Client: A phenylalanine on one of the target's helices stands out at this site, with the nanobody's CDR3 and framework both resting against it. The target is a Mov34/MPN/PAD-1 family protein from Alkalibacillus: MDKSRLVLPERIVKDMVKLAKTELPNECCGVLSGTNLQVTTFWPLVNEAQSPLYYKVSLNEYLKVKDEISRKGEQLIATFHSHPKTRAIPSYTDRFNHPDQTILMLILSLKVTPPELKGYYIEDVHSYVPYPIVINSQ
The starting nanobody, numbered sequentially along its chain, is: EVQLQASGGGLVQAGGSLRLSCAASRSLSDFQIFGWYRQAPGKQRELVASIYASGRIAYPDSVKGRFAISRDNAENTVYLQMNSLKPEDTAVYYCNTKLELNNSFWGQGTQVTVSS

Backbone model:
Amino acid sequence: MDKSRLVLPERIVKDMVKLAKTELPNECCGVLSGTNLQVTTFWPLVNEAQSPLYYKVSLNEYLKVKDEISRKGEQLIATFHSHPKTRAIPSYTDRFNHPDQTILMLILSLKVTPPELKGYYIEDVHSYVPYPIVINSQ
Amino acid sequence: EVQLQASGGGLVQAGGSLRLSCAASRSLSDFQIFGWYRQAPGKQRELVASIYASGRIAYPDSVKGRFAISRDNAENTVYLQMNSLKPEDTAVYYCNTKLELNNSFWGQGTQVTVSS
């Protein structure tokens, strides 16, 4: 029933952490693709806001990435962004701007050591639930 | 970027109808959802209709059966047909569209005033 888990290769987690640290003090962002909740590809995206408090991605660049995911025969599984100074908890803005209920939201917090990665299913702006992540040795 | 141009507001008597339009500066197919929101003085902005790329449509109970959202992809325009209008529908109406990764865009508002 509700035993689905997001499977995330360790190599991709390392890439996400590296990006998040490299972009400090600003938030970083991107998307994750694959099949059947098995992540295979990480797509970093430029945070045009260059802010430690929120992120903004070029509409055209994001649409290009969606097209590339499709051409690769994969599906968009999750969005990703970092919180340099706050916990890995989705803000109101994060929830409001996450309209597709089939896509998970991953947040990596650098507030703590080691960094904290959390996944969420966003039901609507008022409701979200944690989503389990399994990191494999890939 | 996208620009959204909302229009069609005005003064109408209770029981009357209005049709709002939201013209987009790029293809509607680039976005996941379009929504109409309203804000009355002293109140928070609230959703009154949404239409998803999938075709799914949603309304809150306060307008269900009276409002109808639709879109015309050829004209890059989203509509809100408002029927059986009541004084409590008086508000500034805004259109909005969203896509993932904080891609959210608002039109300017159009005033709807329903007199008793």
């Amino acid at each position: 029933m509700d035993k689905s888990r997001l499977v995330l290769p360790e190599r991709i987690v390392k890439d996400m952490v590296k990006l998040a640290k490299t972009e400090l003090p600003n938030e970083c962002c991107g998307v994750l693709s694959g099949t059947n909740l098995q992540v295979t590809t990480f797509w970093p995206l430029v945070n045009e806001a260059q802010s430690p408090l929120y992120y903004k991605v070029s509409l055209n660049e994001y649409l290009k990435v969606k097209d590339e995911i499709s051409r690769k025969g994969e599906q968009l599984i999750a969005t990703f962004h970092s919180h340099p100074k706050t916990r890995a908890i989705p803000s109101y803005t994060d929830r409001f701007n996450h309209p597709d209920q089939t896509i998970l939201m991953l947040i990596l917090s650098l507030k703590v050591t080691p960094p904290e990665l959390k996944g969420y299913y966003i039901e609507d702006v008022h409701s979200y639930v944690p989503y389990p992540i399994v990191i494999n040795s890939q | 970027e996208v620009q959204l141009q909302a229009s069609g507001g005005g003064l109408v008597q209770a029981g009357g109808s209005l049709r709002l339009s939201c013209a987009a500066s790029r293809s509607l197919s680039d976005f996941q959802i379009f929504g109409w929101y309203r804000q009355a003085p002293g109140k928070q902005r609230e959703l009154v209709a949404s239409i998803y790329a999938s075709g799914r449509i949603a309304y809150p109970d306060s307008v269900k059966g009276r409002f109808a959202i639709s879109r015309d992809n050829a004209e890059n325009t989203v509509y809100l047909q408002m029927n059986s209008l009541k004084p409590e529908d008086t508000a500034v109406y805004y259109c909005n569209t969203k896509l993932e990764l904080n891609n959210s865009f608002w039109g300017q508002g159009t005033q709807v005033t329903v007199s008793s």
How do they meet?

Consultant: That phenylalanine is the target's F96. The binder's CDR3 also reaches into a largely hydrophobic pocket formed by target V31, Y55, V57, Y62 and T79, while CDR1 lies against target L59, L63 and P99. All structures and outcomes here are computed, with each effect judged from a predicted interface rather than measured.

Client: What does the swap N103S in CDR3 do?

Consultant: It is predicted to weaken binding. The asparagine only grazes the target around V57, and serine makes a hydrogen bond to that residue's backbone. However, binder I33 and K98 lose contact with target P99, and binder Q32 with target D100. Those losses may outweigh the new bond and the packing gained elsewhere.

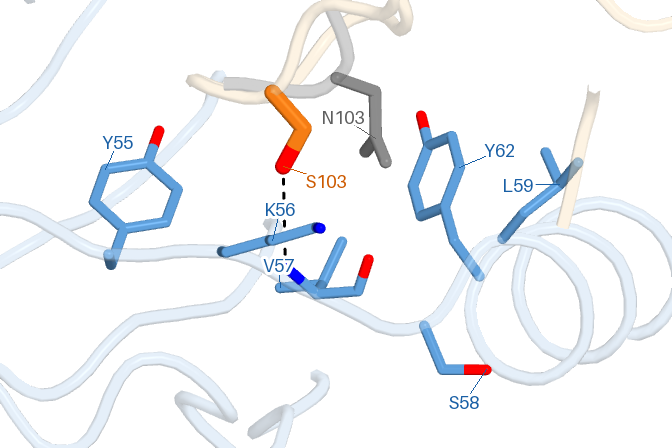
N103S beside target V57, S58 and L59, with the old side chain gray, the new one orange and target residues blue. Here and below, any dashes link polar atoms that lie close in one sampled model; only those that persist from model to model count as bonds in the text.

Client: And N102R+S104K, in the same loop?

Consultant: Predicted affinity falls sharply. Binder N102 hydrogen-bonds to the backbone of target Y55, and binder S104 to target N97. Two long, positive side chains may not fit where these small polar ones sit, but the candidate has no reliable pose, so that is conjecture.

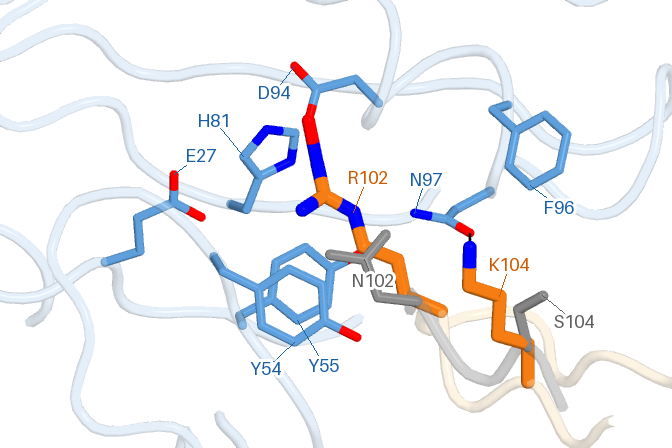
N102R+S104K with target Y55, D94, F96 and N97.

Client: What about K98R, near the start of CDR3?

Consultant: The modelled interface improves, and this becomes the running best. Arginine keeps lysine's packing on target F96 and its hydrogen bond to that backbone, while giving up target P99. Binder E100 gains contact with target H98 and P99 and bonds to the backbone of target D100. The benefit may therefore come from how the loop settles.

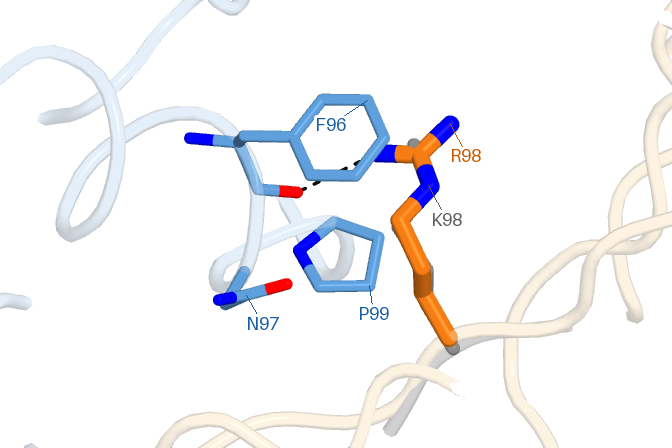
K98R with target F96, N97 and P99.

Client: How does R56T in CDR2 fare?

Consultant: Predicted affinity is essentially unchanged, so R98 remains the only swap kept. The arginine just brushes target Q101, and threonine finds no lasting partner, suggesting that this position contributes little.

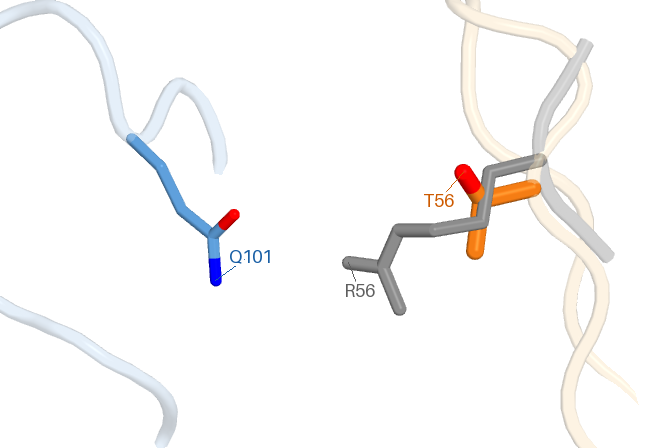
R56T near target Q101.

Client: And R26Q+F31H in CDR1?

Consultant: That candidate is expected to be a much weaker binder. Binder R26 and F31 both rest on target L59, and R26 hydrogen-bonds to target N60. After the swaps the pose shifts: glutamine has no steady contact, histidine lies against target D100 and I103, and binder D30 and Q32 lose their packing. The original pair probably helps position the nanobody, though their separate roles are unresolved.

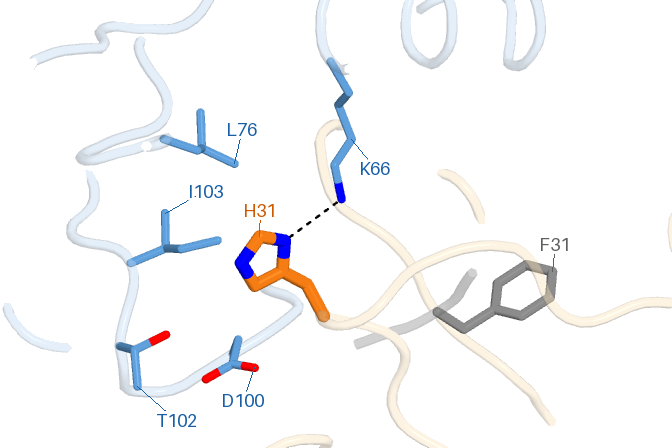
F31H with target K66, D100 and I103, the old binder laid onto the new pose.

Client: What happens with I33A+R98K?

Consultant: The calculation disfavors it. In CDR1, the small alanine hardly reaches target P99, which isoleucine covers. Lysine keeps the bond to the target's F96 backbone but undoes the earlier gain. Binder E100 picks up a salt bridge with target K66, while binder R26 loses its bond to target N60. The reversion alone could account for the decline, so alanine's cost is uncertain.

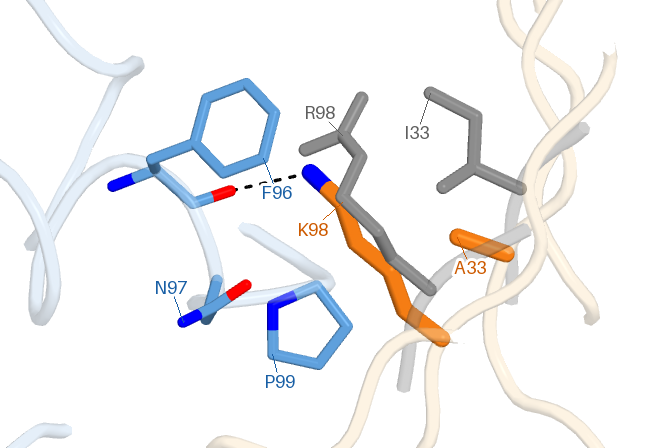
I33A+R98K with target F96, N97 and P99.

Client: And E100R+N102E in CDR3?

Consultant: The modelled interface deteriorates badly, and no trustworthy pose emerges. Binder E100 sits close to the like-charged target D100, so arginine might seem a natural fit. Yet the glutamate hydrogen-bonds to target Y62 and the D100 backbone, and binder N102 bonds to target Y55 and N97. Disturbing that network may be the problem, but neither swap can be singled out.

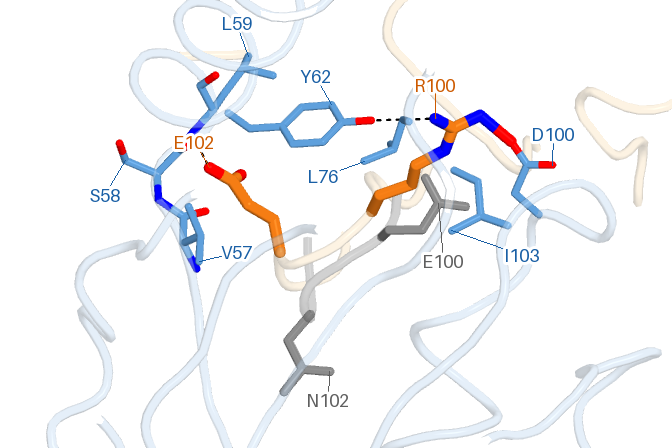
E100R+N102E with target V57, Y62, D100 and I103.

Client: What about Q32S+E100L?

Consultant: Predicted binding stays about level, and the running best stands. In CDR1, serine keeps glutamine's contact with target P99 but loses target D100. Leucine removes the charge repulsion and packs against target Y62, T79 and I103, but cannot make glutamate's side-chain hydrogen bonds. Several CDR1 contacts also go, so gains and losses may cancel.

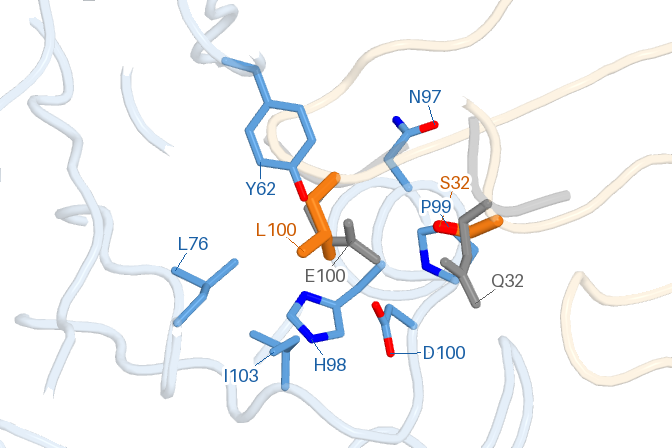
Q32S+E100L with target Y62, P99, D100 and I103.

Client: And Q32N+L101V?

Consultant: The calculation shows no clear preference, so neither swap is kept. Binder L101 occupies the hydrophobic pocket, and the shorter valine retains target V57 and Y62 but loses Y55 and T79. Asparagine hydrogen-bonds to target D100, and binder E100 forms a salt bridge with target K66. These may offset a less completely filled pocket.

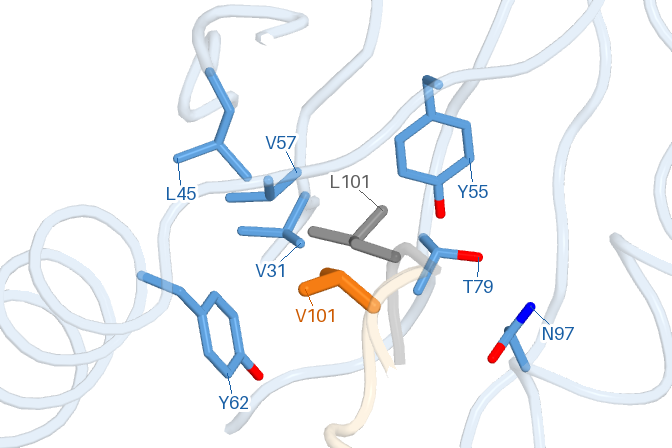
L101V among target Y55, V57, Y62 and T79.

Client: How does R56K in CDR2 compare?

Consultant: The modelled interface is no better or worse, and arginine stays. Lysine likewise only skims target Q101. Together with the threonine result, this suggests that neither length nor charge matters much here.

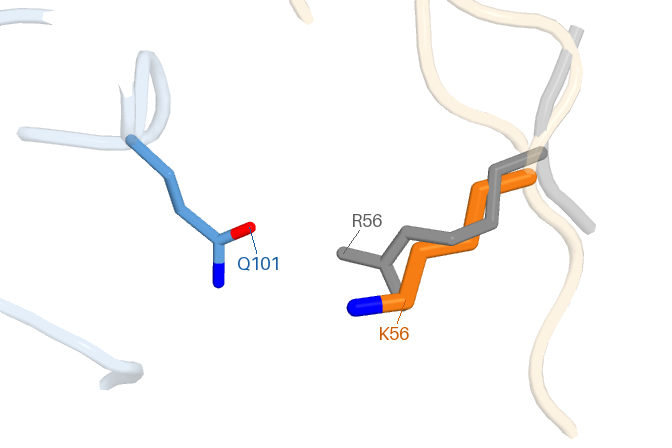
R56K near target Q101.

Client: What does S104N in CDR3 do?

Consultant: It is predicted to strengthen binding, and joins R98 in the running best. By now the serine makes only glancing contact with target F96 and N97, whereas the longer asparagine packs against N97. Binder N102 gains contact with target K56, and binder L101 forms a backbone hydrogen bond with target V57. That bond also appears in candidates with no predicted gain, so the added packing seems the likelier explanation.

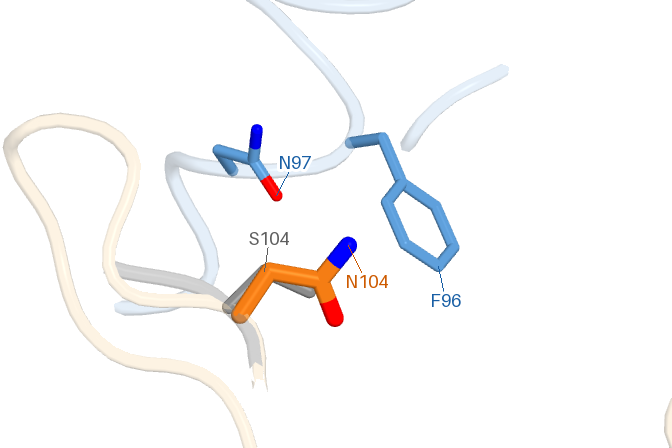
S104N with target F96 and N97.

Client: And L99I+N102H, also in CDR3?

Consultant: Predicted affinity rises, and both swaps carry forward. Isoleucine rests on target Y62 just as leucine does. Histidine keeps asparagine's bond to the target's Y55 backbone, trades a hydrogen bond with target N97 for one with D94, and reaches target T93. A compact ring that can both pack and hydrogen-bond plausibly suits this polar rim, although the gain belongs to the pair.

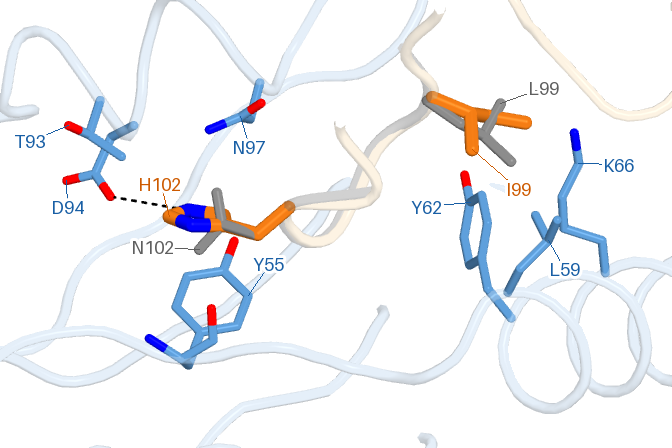
L99I+N102H with target Y55, Y62, T93 and D94.

Client: What about L101H?

Consultant: It is strongly disfavored by the calculation. Histidine touches the same pocket residues as leucine, plus target L45, but puts a polar ring in largely hydrophobic surroundings. Binder H102 loses its bond to the target's Y55 backbone, and framework Y37 and W106 come away from target F96. A poor fit in the pocket may unseat the surrounding interface.

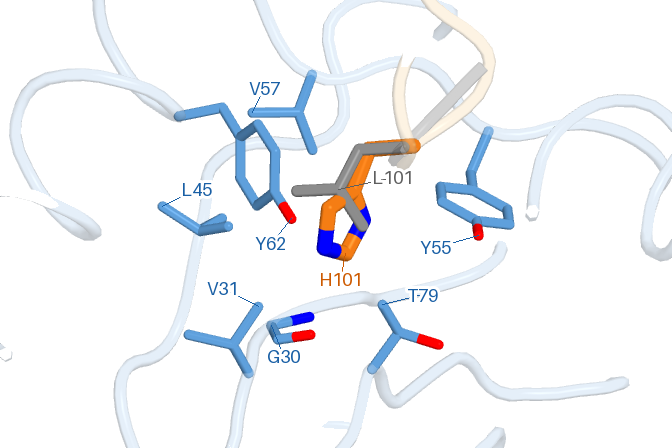
L101H among target V31, L45, Y55, V57 and Y62.

Client: And E100L by itself?

Consultant: This candidate is expected to be a weaker binder. Leucine still packs on target Y62 and adds I103, but the hydrogen bonds to Y62 and the target's D100 backbone disappear. Binder R26, D30 and F31 lose contacts too. Glutamate's bonds appear to be worth the nearby like charge here. The earlier neutral result includes Q32S and a different CDR3, either of which could explain the difference.

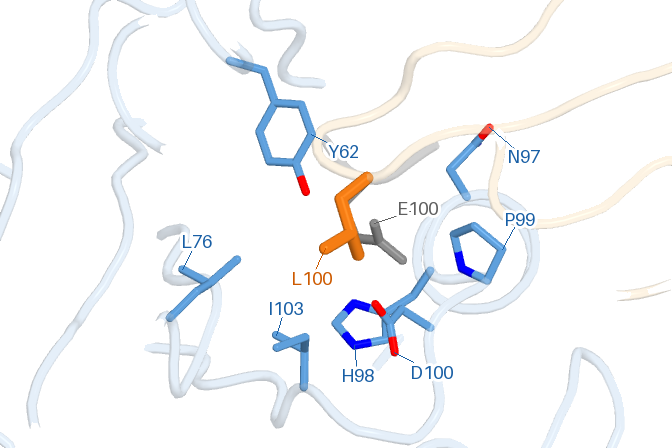
E100L with target Y62, H98, D100 and I103.

Client: What does L101Y do?

Consultant: The modelled interface deteriorates severely. Tyrosine keeps leucine's pocket neighbors, reaches target C29 and L45, and hydrogen-bonds to the backbones of target G30 and F80. However, the backbone bond to target V57 gives way to one with N97, and framework Y37 and W106 again leave target F96. As with histidine, the ring seems to be accommodated at the expense of the rest of the interface.

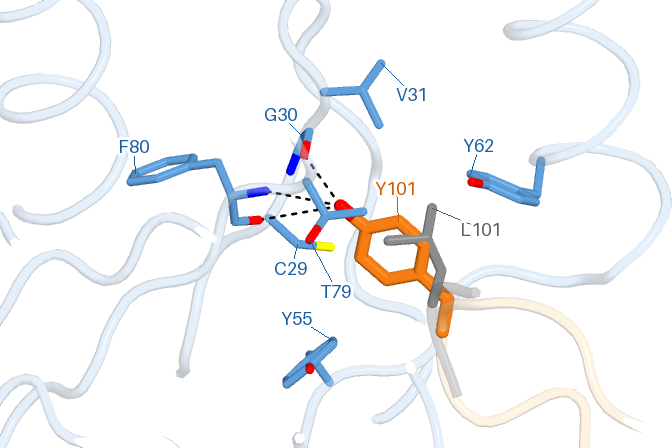
L101Y among target C29, G30, Y62 and F80.

Client: Which design comes out best overall?

Consultant: The one carrying K98R+L99I+N102H+S104N, which has a confidently modelled interface and is expected to be a much stronger binder than the start: EVQLQASGGGLVQAGGSLRLSCAASRSLSDFQIFGWYRQAPGKQRELVASIYASGRIAYPDSVKGRFAISRDNAENTVYLQMNSLKPEDTAVYYCNTRIELHNNFWGQGTQVTVSS

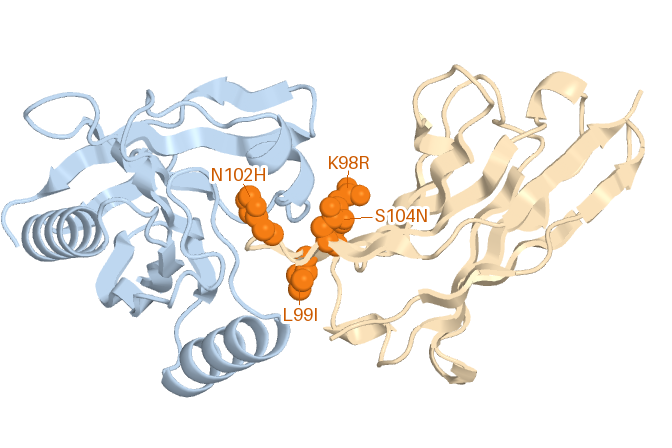
The final complex, with the target pale blue, the binder pale orange and side chains that differ from the start as orange spheres.

Client: So what does this target want from a binder?

Consultant: The predictions favor a CDR3 with an aliphatic anchor and polar neighbors. Leucine at binder position 101 fills the pocket, and valine is tolerated alongside Q32N. Arginine at 98 grips target F96, supported by framework Y37 and W106. Against target Y62, the favored design has a hydrophobic side chain at 99 and a hydrogen-bonding glutamate at 100. Histidine at 102, paired with I99, bridges target Y55 and D94, and asparagine is preferred to serine at both 103 and 104. In CDR1, the predictions favor keeping R26 and F31 together against target L59, while position 56 in CDR2 appears permissive.

They argue against aromatic rings at 101, leucine alone at 100, and paired swaps that put charged side chains at 102 and at 100 or 104. They also disfavor extra local contacts that come with the framework losing its hold on target F96.